The target is the mRNA interferase of Deinococcus wulumuqiensis.

Target sequence: MERGQIWWADLGEPRGSRPAFARPVIILQIDSINVSQINTVIVVALTSNLNGSDLPGNTVLEPEQSGLQKTSLVNATQIQTINKTELLEYVGTLSLLDMRAVDAGLRLVLGL

Starting minibinder: HLTEKERKERRKRVKKIVKEYEKKLGAEIWLNQGQNGKGSDHAVIIEYAGNYYLINLDDKEKMKKTEEKVLKVFPEEKREIVREFFNLLRQ

Structure prediction before any mutation:
């Protein structure tokens, strides 16, 4: 598992407006930490709901970019820390160009 | 422990089942194959009412737990169709 990979993840039971159940996510955690003994990983959720007009910084990914079945939106504010064991199924790896777009959106949303 | 030939045959069988039951269940359903076919092929994804449900074809206990979740979210009149779908996937 490496930064920039997309995985299906188990996000658990619904809690308010947070993503729940199975959801595709992008690995955000840097690889020097990913190979460590830490049991957790930082991810950002994807959605097939393209009505992400409420927040700037969201990136649209087509199936050939993501490996998912549908056009997906990176929900830049839906950053979560999950257990590594909650990563279920590998889907694909973003190109450097696509990951740079995701990174730019995350920096904007986080004020970094 | 499926061979490559057995996995290929399962992919073909599962894709046919998925295509039929998308219409019967009124849901989007597909076999996960990932970017350039490099994803796993042991997971079927159901997208229904804004949620995703992952069916692990290689783990009967996980498949049973997923079936229970899916039965709760579909209308009562479709529950028998849901059970049929999961039974076919188990074969």
């Amino acid at each position: 598992m490496e930064r920039g990979q997309i995985w299906w993840a188990d996000l658990g039971e619904p809690r308010g407006s947070r993503p729940a159940f199975a959801r595709p996510v992008i690995i955000l955690q840097i690889d020097s930490i990913n190979v460590s003994q830490i049991n957790t990983v930082i991810v950002v959720a994807l959605t097939s709901n393209l009505n992400g007009s409420d927040l700037p910084g969201n990136t649209v990914l087509e199936p050939e970019q993501s490996g998912l079945q549908k056009t997906s939106l990176v929900n830049a504010t839906q950053i979560q820390t999950i257990n590594k064991t909650e990563l279920l199924e590998y889907v694909g790896t973003l190109s450097l160009l696509d990951m740079r777009a995701v990174d730019a959106g995350l920096r904007l949303v986080l004020g970094l | 422990h499926l061979t490559e030939k057995e996995r290929k045959e399962r992919r073909k069988r599962v894709k046919k089942i998925v295509k039929e039951y998308e219409k019967k269940l009124g849901a989007e359903i597909w076999l996960n194959q990932g970017q350039n076919g490099k994803g796993s092929d042991h997971a079927v994804i159901i997208e229904y009412a804004g949620n995703y449900y992952l069916i692990n074809l290689d783990d009967k206990e996980k498949m049973k737990k997923t079936e229970e979740k899916v039965l709760k979210v579909f209308p009562e009149e479709k529950r028998e169709i849901v059970r049929e779908f999961f039974n076919l996937l188990r074969q």

All structures and binding effects here are computed, and none has been tested in an experiment.

## Candidate 1: L54F

We begin on the binder's third strand, where L54 rests against the target's W8 and L88. The substitution L54F is predicted to be neutral. Phenylalanine keeps both partners and reaches target E89, but binder A43 loses touch with E89, so the changes may cancel. The starting sequence remains our working design.

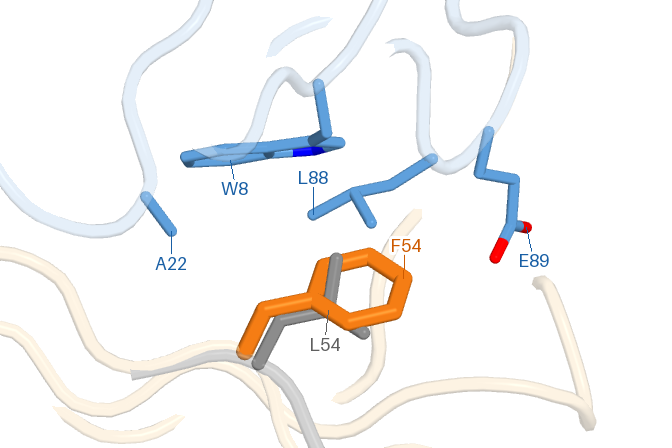
L54F beside target W8, L88 and E89, with the old side chain gray, the new one orange and target residues blue. In every panel, a dashed line is a polar contact in that particular model; a bond that most other predictions lack is treated as absent in the text.

## Candidate 2: Q33M, I45V, L54F

Now L54F comes with Q33M, at a loop position with no steady target contact, and I45V, which shortens a second-strand residue lying against target W8. Predicted binding hardly changes, and we keep none of them. V45 still meets W8 and F54 again reaches E89, while binder H42 and A43 both let go of that glutamate.

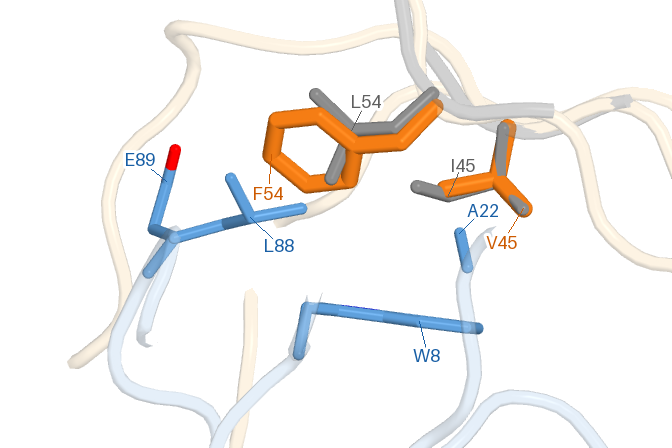
L54F and I45V near target W8, L88 and E89.

## Candidate 3: S40Y, Y52F, Y53W

S40Y replaces a loop serine that hydrogen-bonds to target E89. Y52F removes the hydroxyl from a tyrosine that touches target W8, A22 and R23 and hydrogen-bonds to S48, and Y53W enlarges a residue grazing target F21. Together they are predicted to weaken binding greatly. The binder can no longer be placed reliably, so lost hydrogen bonds and added bulk are only suspects.

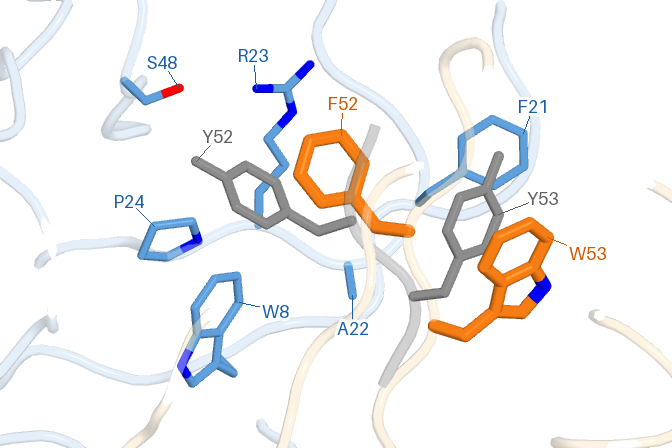
Y52F and Y53W with target W8, F21, A22, R23 and S48.

## Candidate 4: Q35E, N51I, L54H

The binder's loop residue Q35 hydrogen-bonds to the target backbone at Q65 and T93. We combine Q35E with N51I, next to target F21, and L54H, next to target W8 and L88. This set is predicted to be strongly deleterious, and it leaves the binding geometry uncertain. Glutamate lacks glutamine's side-chain donor, and histidine is more polar than leucine; either could contribute.

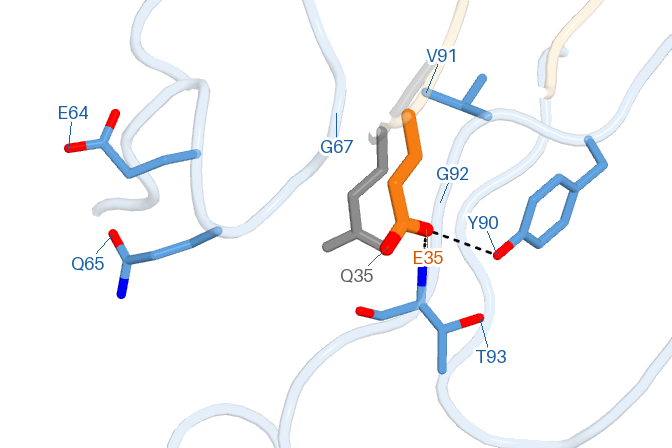
Q35E near target Q65, G67, V91, G92 and T93.

## Candidate 5: A43V, E47D, Y52F

On the second strand, A43V adds bulk against target E89, and E47D shortens a side chain that hydrogen-bonds to target S48 and forms a salt bridge with K70. Y52F joins them. The prediction is much weaker binding, with no dependable arrangement of the complex. Both E47 and Y52 bond to S48 in the working design, so disturbing that site is one possible cause.

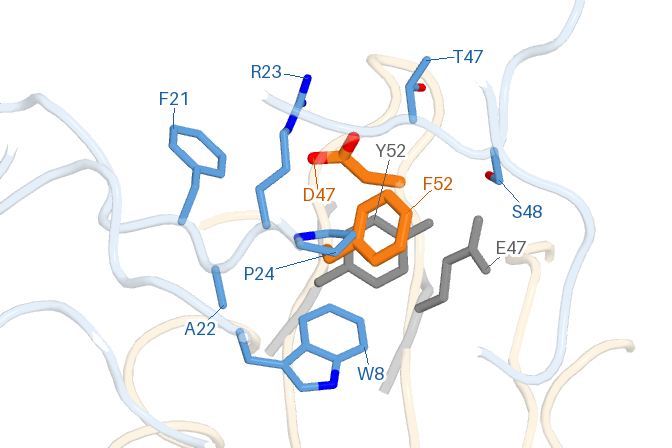
Y52F and E47D around target W8, A22, R23 and S48.

## Candidate 6: Q35E, K38W, K69E

Q35E returns, with K38W at a loop position that brushes target Y90, and K69E in the second helix, where the lysine has no lasting target contact. Binding is predicted to weaken sharply, and the new contacts are unclear. Both candidates containing Q35E fare badly, which casts suspicion on a charge there, although neither isolates it.

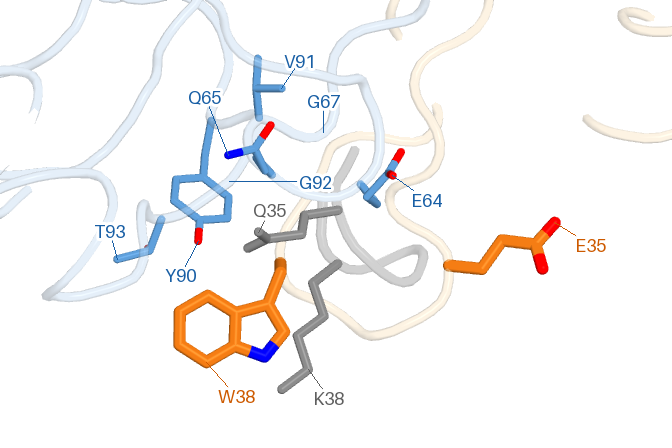
Q35E and K38W laid onto the earlier pose, near target Q65, Y90 and T93.

## Candidate 7: L31M

L31 sits on the binder's first strand without a steady target partner. Swapping it for methionine is predicted to be neutral. Methionine finds no partner either, which probably explains the indifference, and we still have our starting sequence.

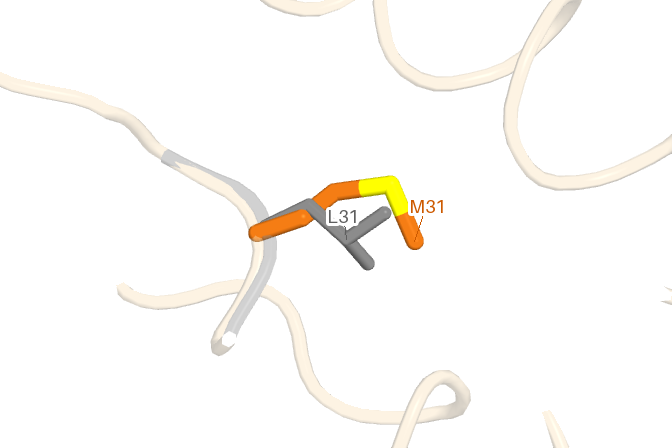
L31M, with no target residue close enough to draw.

## Candidate 8: Q33M, A43T, I45V

We revisit Q33M in the loop and I45V against target W8, this time with A43T, where alanine touches target E89. The combination is predicted to strengthen binding, and all three substitutions enter the working design.

Threonine keeps the contact with E89 and adds a hydrogen bond. Binder N32 and the S40 backbone also bond to E89, while H42 releases it and Y52 loses its backbone bond to target A22. A hydroxyl suits a carboxylate, and the other two substitutions appeared in a neutral candidate, so A43T is the likeliest contributor, though it is not tested alone.

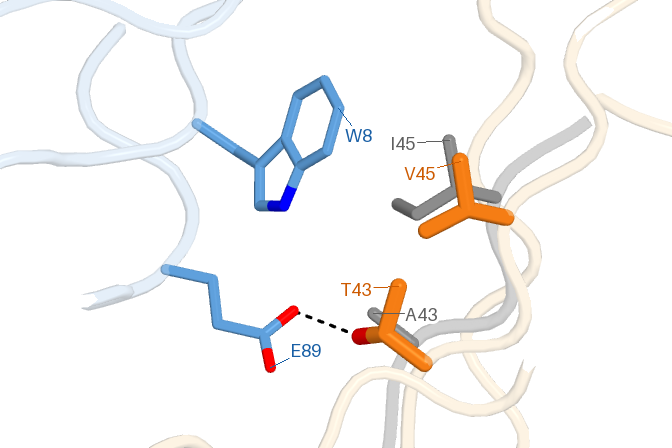
A43T and I45V facing target E89 and W8.

## Candidate 9: L31M

On this new background we try L31M again, with the leucine still making no steady target contact. Once more, predicted binding stays about level. Binder N32 gains a hydrogen bond to target W8, but methionine itself remains unengaged, and we retain leucine.

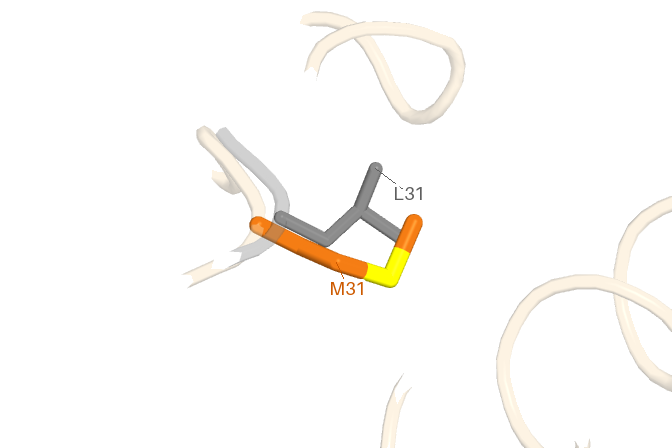
L31M, again with no target residue near enough to show.

## Candidate 10: Q35I

Q35I puts a branched hydrocarbon in place of the glutamine that bonds to the target backbone at Q65 and T93 and lies against G67 and G92. It is predicted to be beneficial, so we carry it forward.

Isoleucine gives up those side-chain hydrogen bonds and nestles against target Q65, S66, G92 and T93, keeping the backbone bond to V91. Nearby, binder N32 and S40 gain bonds to the backbone of target Y90 while giving up bonds to E89. This patch seems to reward close nonpolar packing, which would also fit the poor showing of the Q35E candidates.

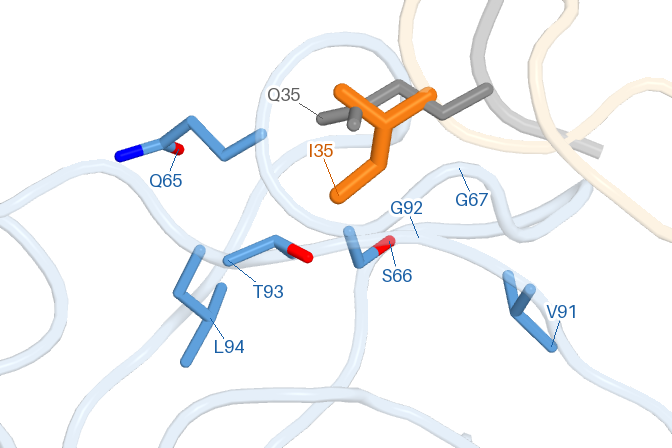
Q35I among target Q65, S66, G92 and T93.

## Candidate 11: L54F

Binder L54 still lies against target W8 and L88, and we try L54F once more. Here it is predicted to strengthen binding, and it joins the working design.

The ring adds target E89, as before, but now the binder shifts. Binder K15 meets target Q69, the I29 backbone bonds to Q69, and binder E22 forms a salt bridge with target K70. Some contacts go, including the backbone bond from I35 to target V91. Notice that the same substitution was neutral at first: its value apparently depends on the changes made since.

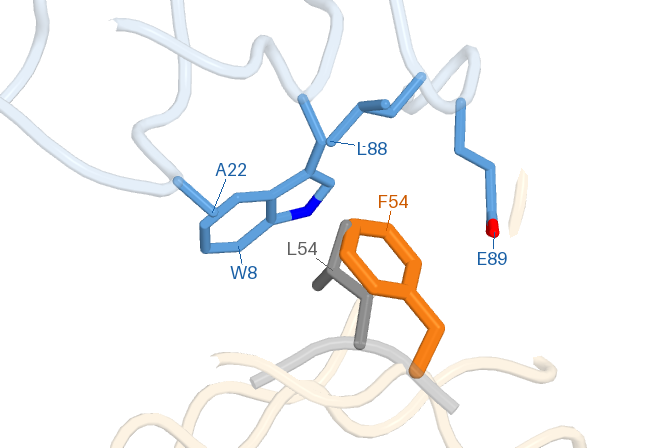
L54F with target W8, A22, L88 and E89.

## Candidate 12: N32D

The binder's loop residue N32 now hydrogen-bonds to target W8 and E89 and touches V91. N32D preserves its shape and adds a negative charge. A large loss of binding is predicted, without a trustworthy placement. Aspartate cannot donate a side-chain hydrogen bond to E89 and would probably repel it.

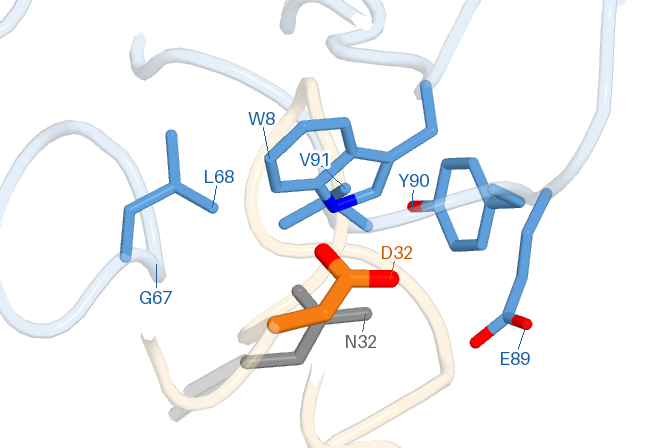
N32D laid onto the earlier pose, beside target W8, E89 and V91.

## Candidate 13: G34A, S40G, F54W

G34A alters a loop glycine whose backbone bonds to target G67. S40G removes a hydroxyl that bonds to target E89, and F54W enlarges the ring against target W8, L88 and E89. The trio is predicted to be highly deleterious.

The binder moves: A34 loses G67, G40 makes only a backbone bond to target Y90, and W54 touches A22 and L88 but leaves W8 and E89. Any of these losses could matter.

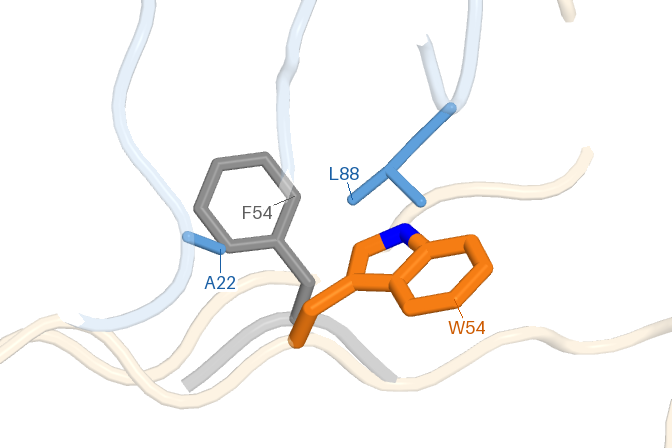
F54W near target A22 and L88, with the old binder laid onto the new pose.

## Candidate 14: E47F

In the working design, binder E47 forms a salt bridge with target R23. E47F is predicted to leave binding essentially unchanged. The ring settles against target W8 and A22, so new packing may offset the lost charge pair. We stay with glutamate.

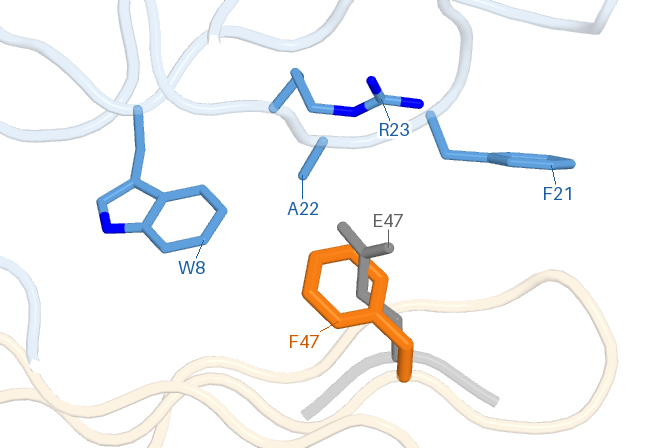
E47F beside target W8, F21, A22 and R23.

## Candidate 15: N32Y

Back in the loop, N32Y replaces the small amide that links target W8 and E89 with an aromatic ring. Binding is predicted to be far weaker, and no convincing complex emerges. Tyrosine may simply be too large; together with N32D, this suggests that both size and hydrogen bonding matter here.

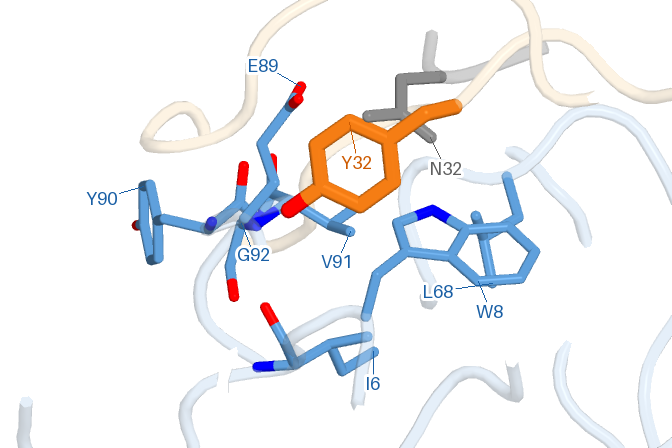
N32Y laid onto the earlier pose, among target W8, L68, E89 and V91.

## Candidate 16: K15E

K15, on the binder's first helix, leans against target Q69. Reversing its charge with K15E is predicted to be strongly deleterious. The binder's position becomes uncertain, and that modest contact alone does not explain so large an effect.

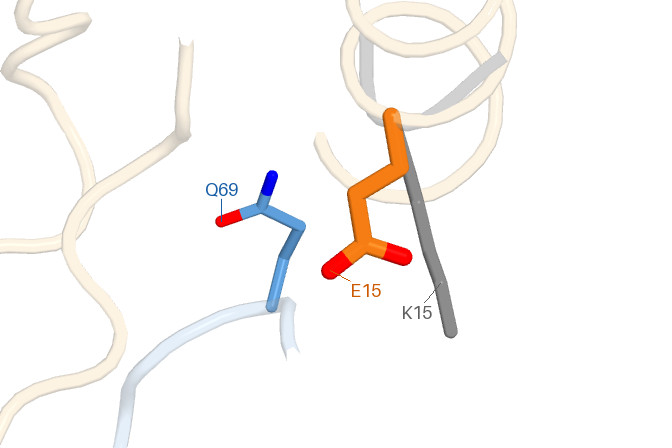
K15E laid onto the earlier pose, next to target Q69.

## Candidate 17: E28V

On the first strand, binder E28 forms a salt bridge with target R23. E28V substitutes a short, nonpolar side chain that generally suits strands. The prediction is a steep drop in binding. We have no reliable new contacts to inspect, but losing the charge pair is a plausible cause.

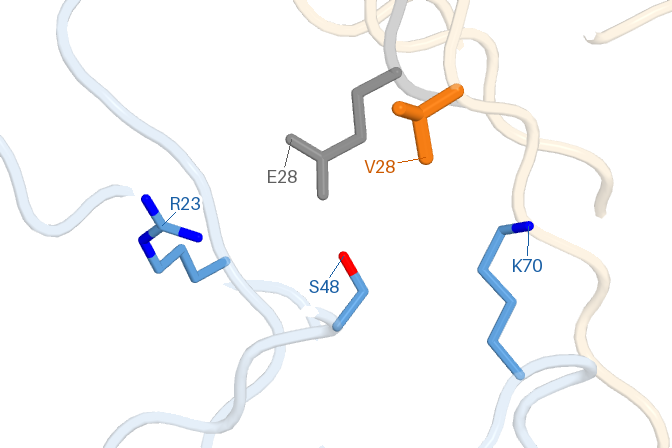
E28V near target R23, S48 and K70.

## Candidate 18: G50E

G50 lies in a binder loop, just skimming target F21. G50E is predicted to weaken binding severely, leaving the complex poorly defined. The contacts offer little explanation; perhaps the turn needs a backbone shape that glycine adopts more easily.

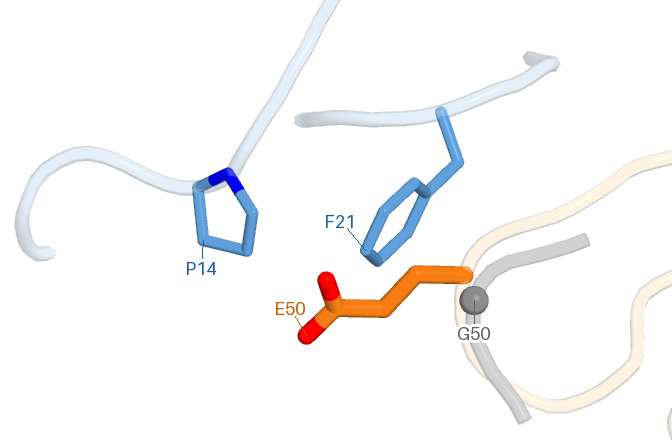
G50E laid onto the earlier pose, near target P14 and F21.

## Candidate 19: E28M

E28M replaces the glutamate paired with target R23 by a long, flexible, uncharged side chain. It is predicted to be very deleterious, again without a settled placement. Since valine and methionine differ in shape yet fare alike, the missing charge is the likelier reason.

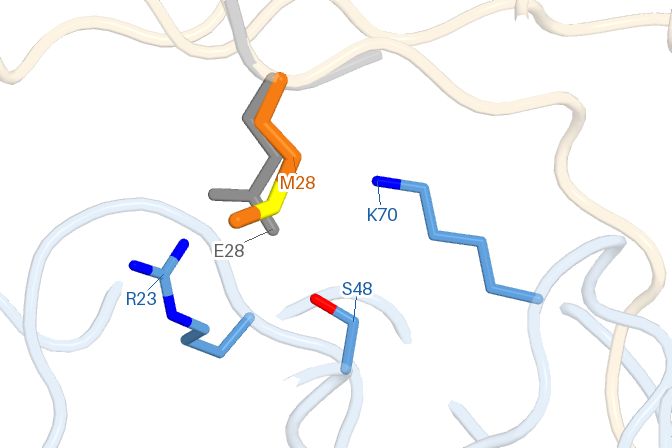
E28M laid onto the earlier pose, with target R23, S48 and K70.

## What this target wants from a binder

The best design is candidate 11, carrying Q33M, Q35I, A43T, I45V and L54F. It is predicted to bind far more strongly than the start, with a confidently modeled interface.

Final sequence: HLTEKERKERRKRVKKIVKEYEKKLGAEIWLNMGINGKGSDHTVVIEYAGNYYFINLDDKEKMKKTEEKVLKVFPEEKREIVREFFNLLRQ

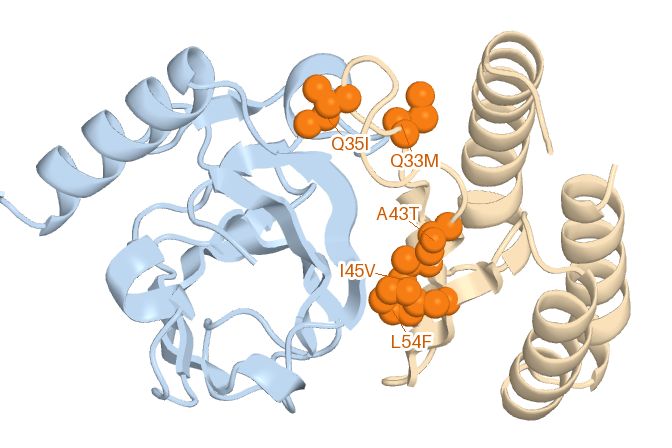
The final complex, with the target pale blue, the binder pale orange and side chains that differ from the start as orange spheres.

The predictions favor nonpolar cover for target W8, supplied by binder W30, V45 and F54, with F54 also reaching L88. They favor small, neutral hydrogen-bond donors around target E89, here N32, S40 and T43, and a branched hydrophobic residue at binder position 35 against target Q65, S66, G92 and T93.

The binder's backbone at positions 29, 31, 33 and 34 bonds along target G67 to K70, while binder Y52 meets target D10, A22 and L88. Acidic binder residues answer the target's positive charges: E22 pairs with K70, and E28 and E47 with R23. Position 47 tolerates phenylalanine, whereas position 28 appears to need its charge.

The predictions argue against an acid or a bulky ring at binder position 32, nonpolar residues at 28, and glutamate at 15 or 50. Q35E, Y52F and F54W are suspect too, though they appear only in combinations. And as L54F shows, a neutral substitution can be worth another try once the interface around it has changed.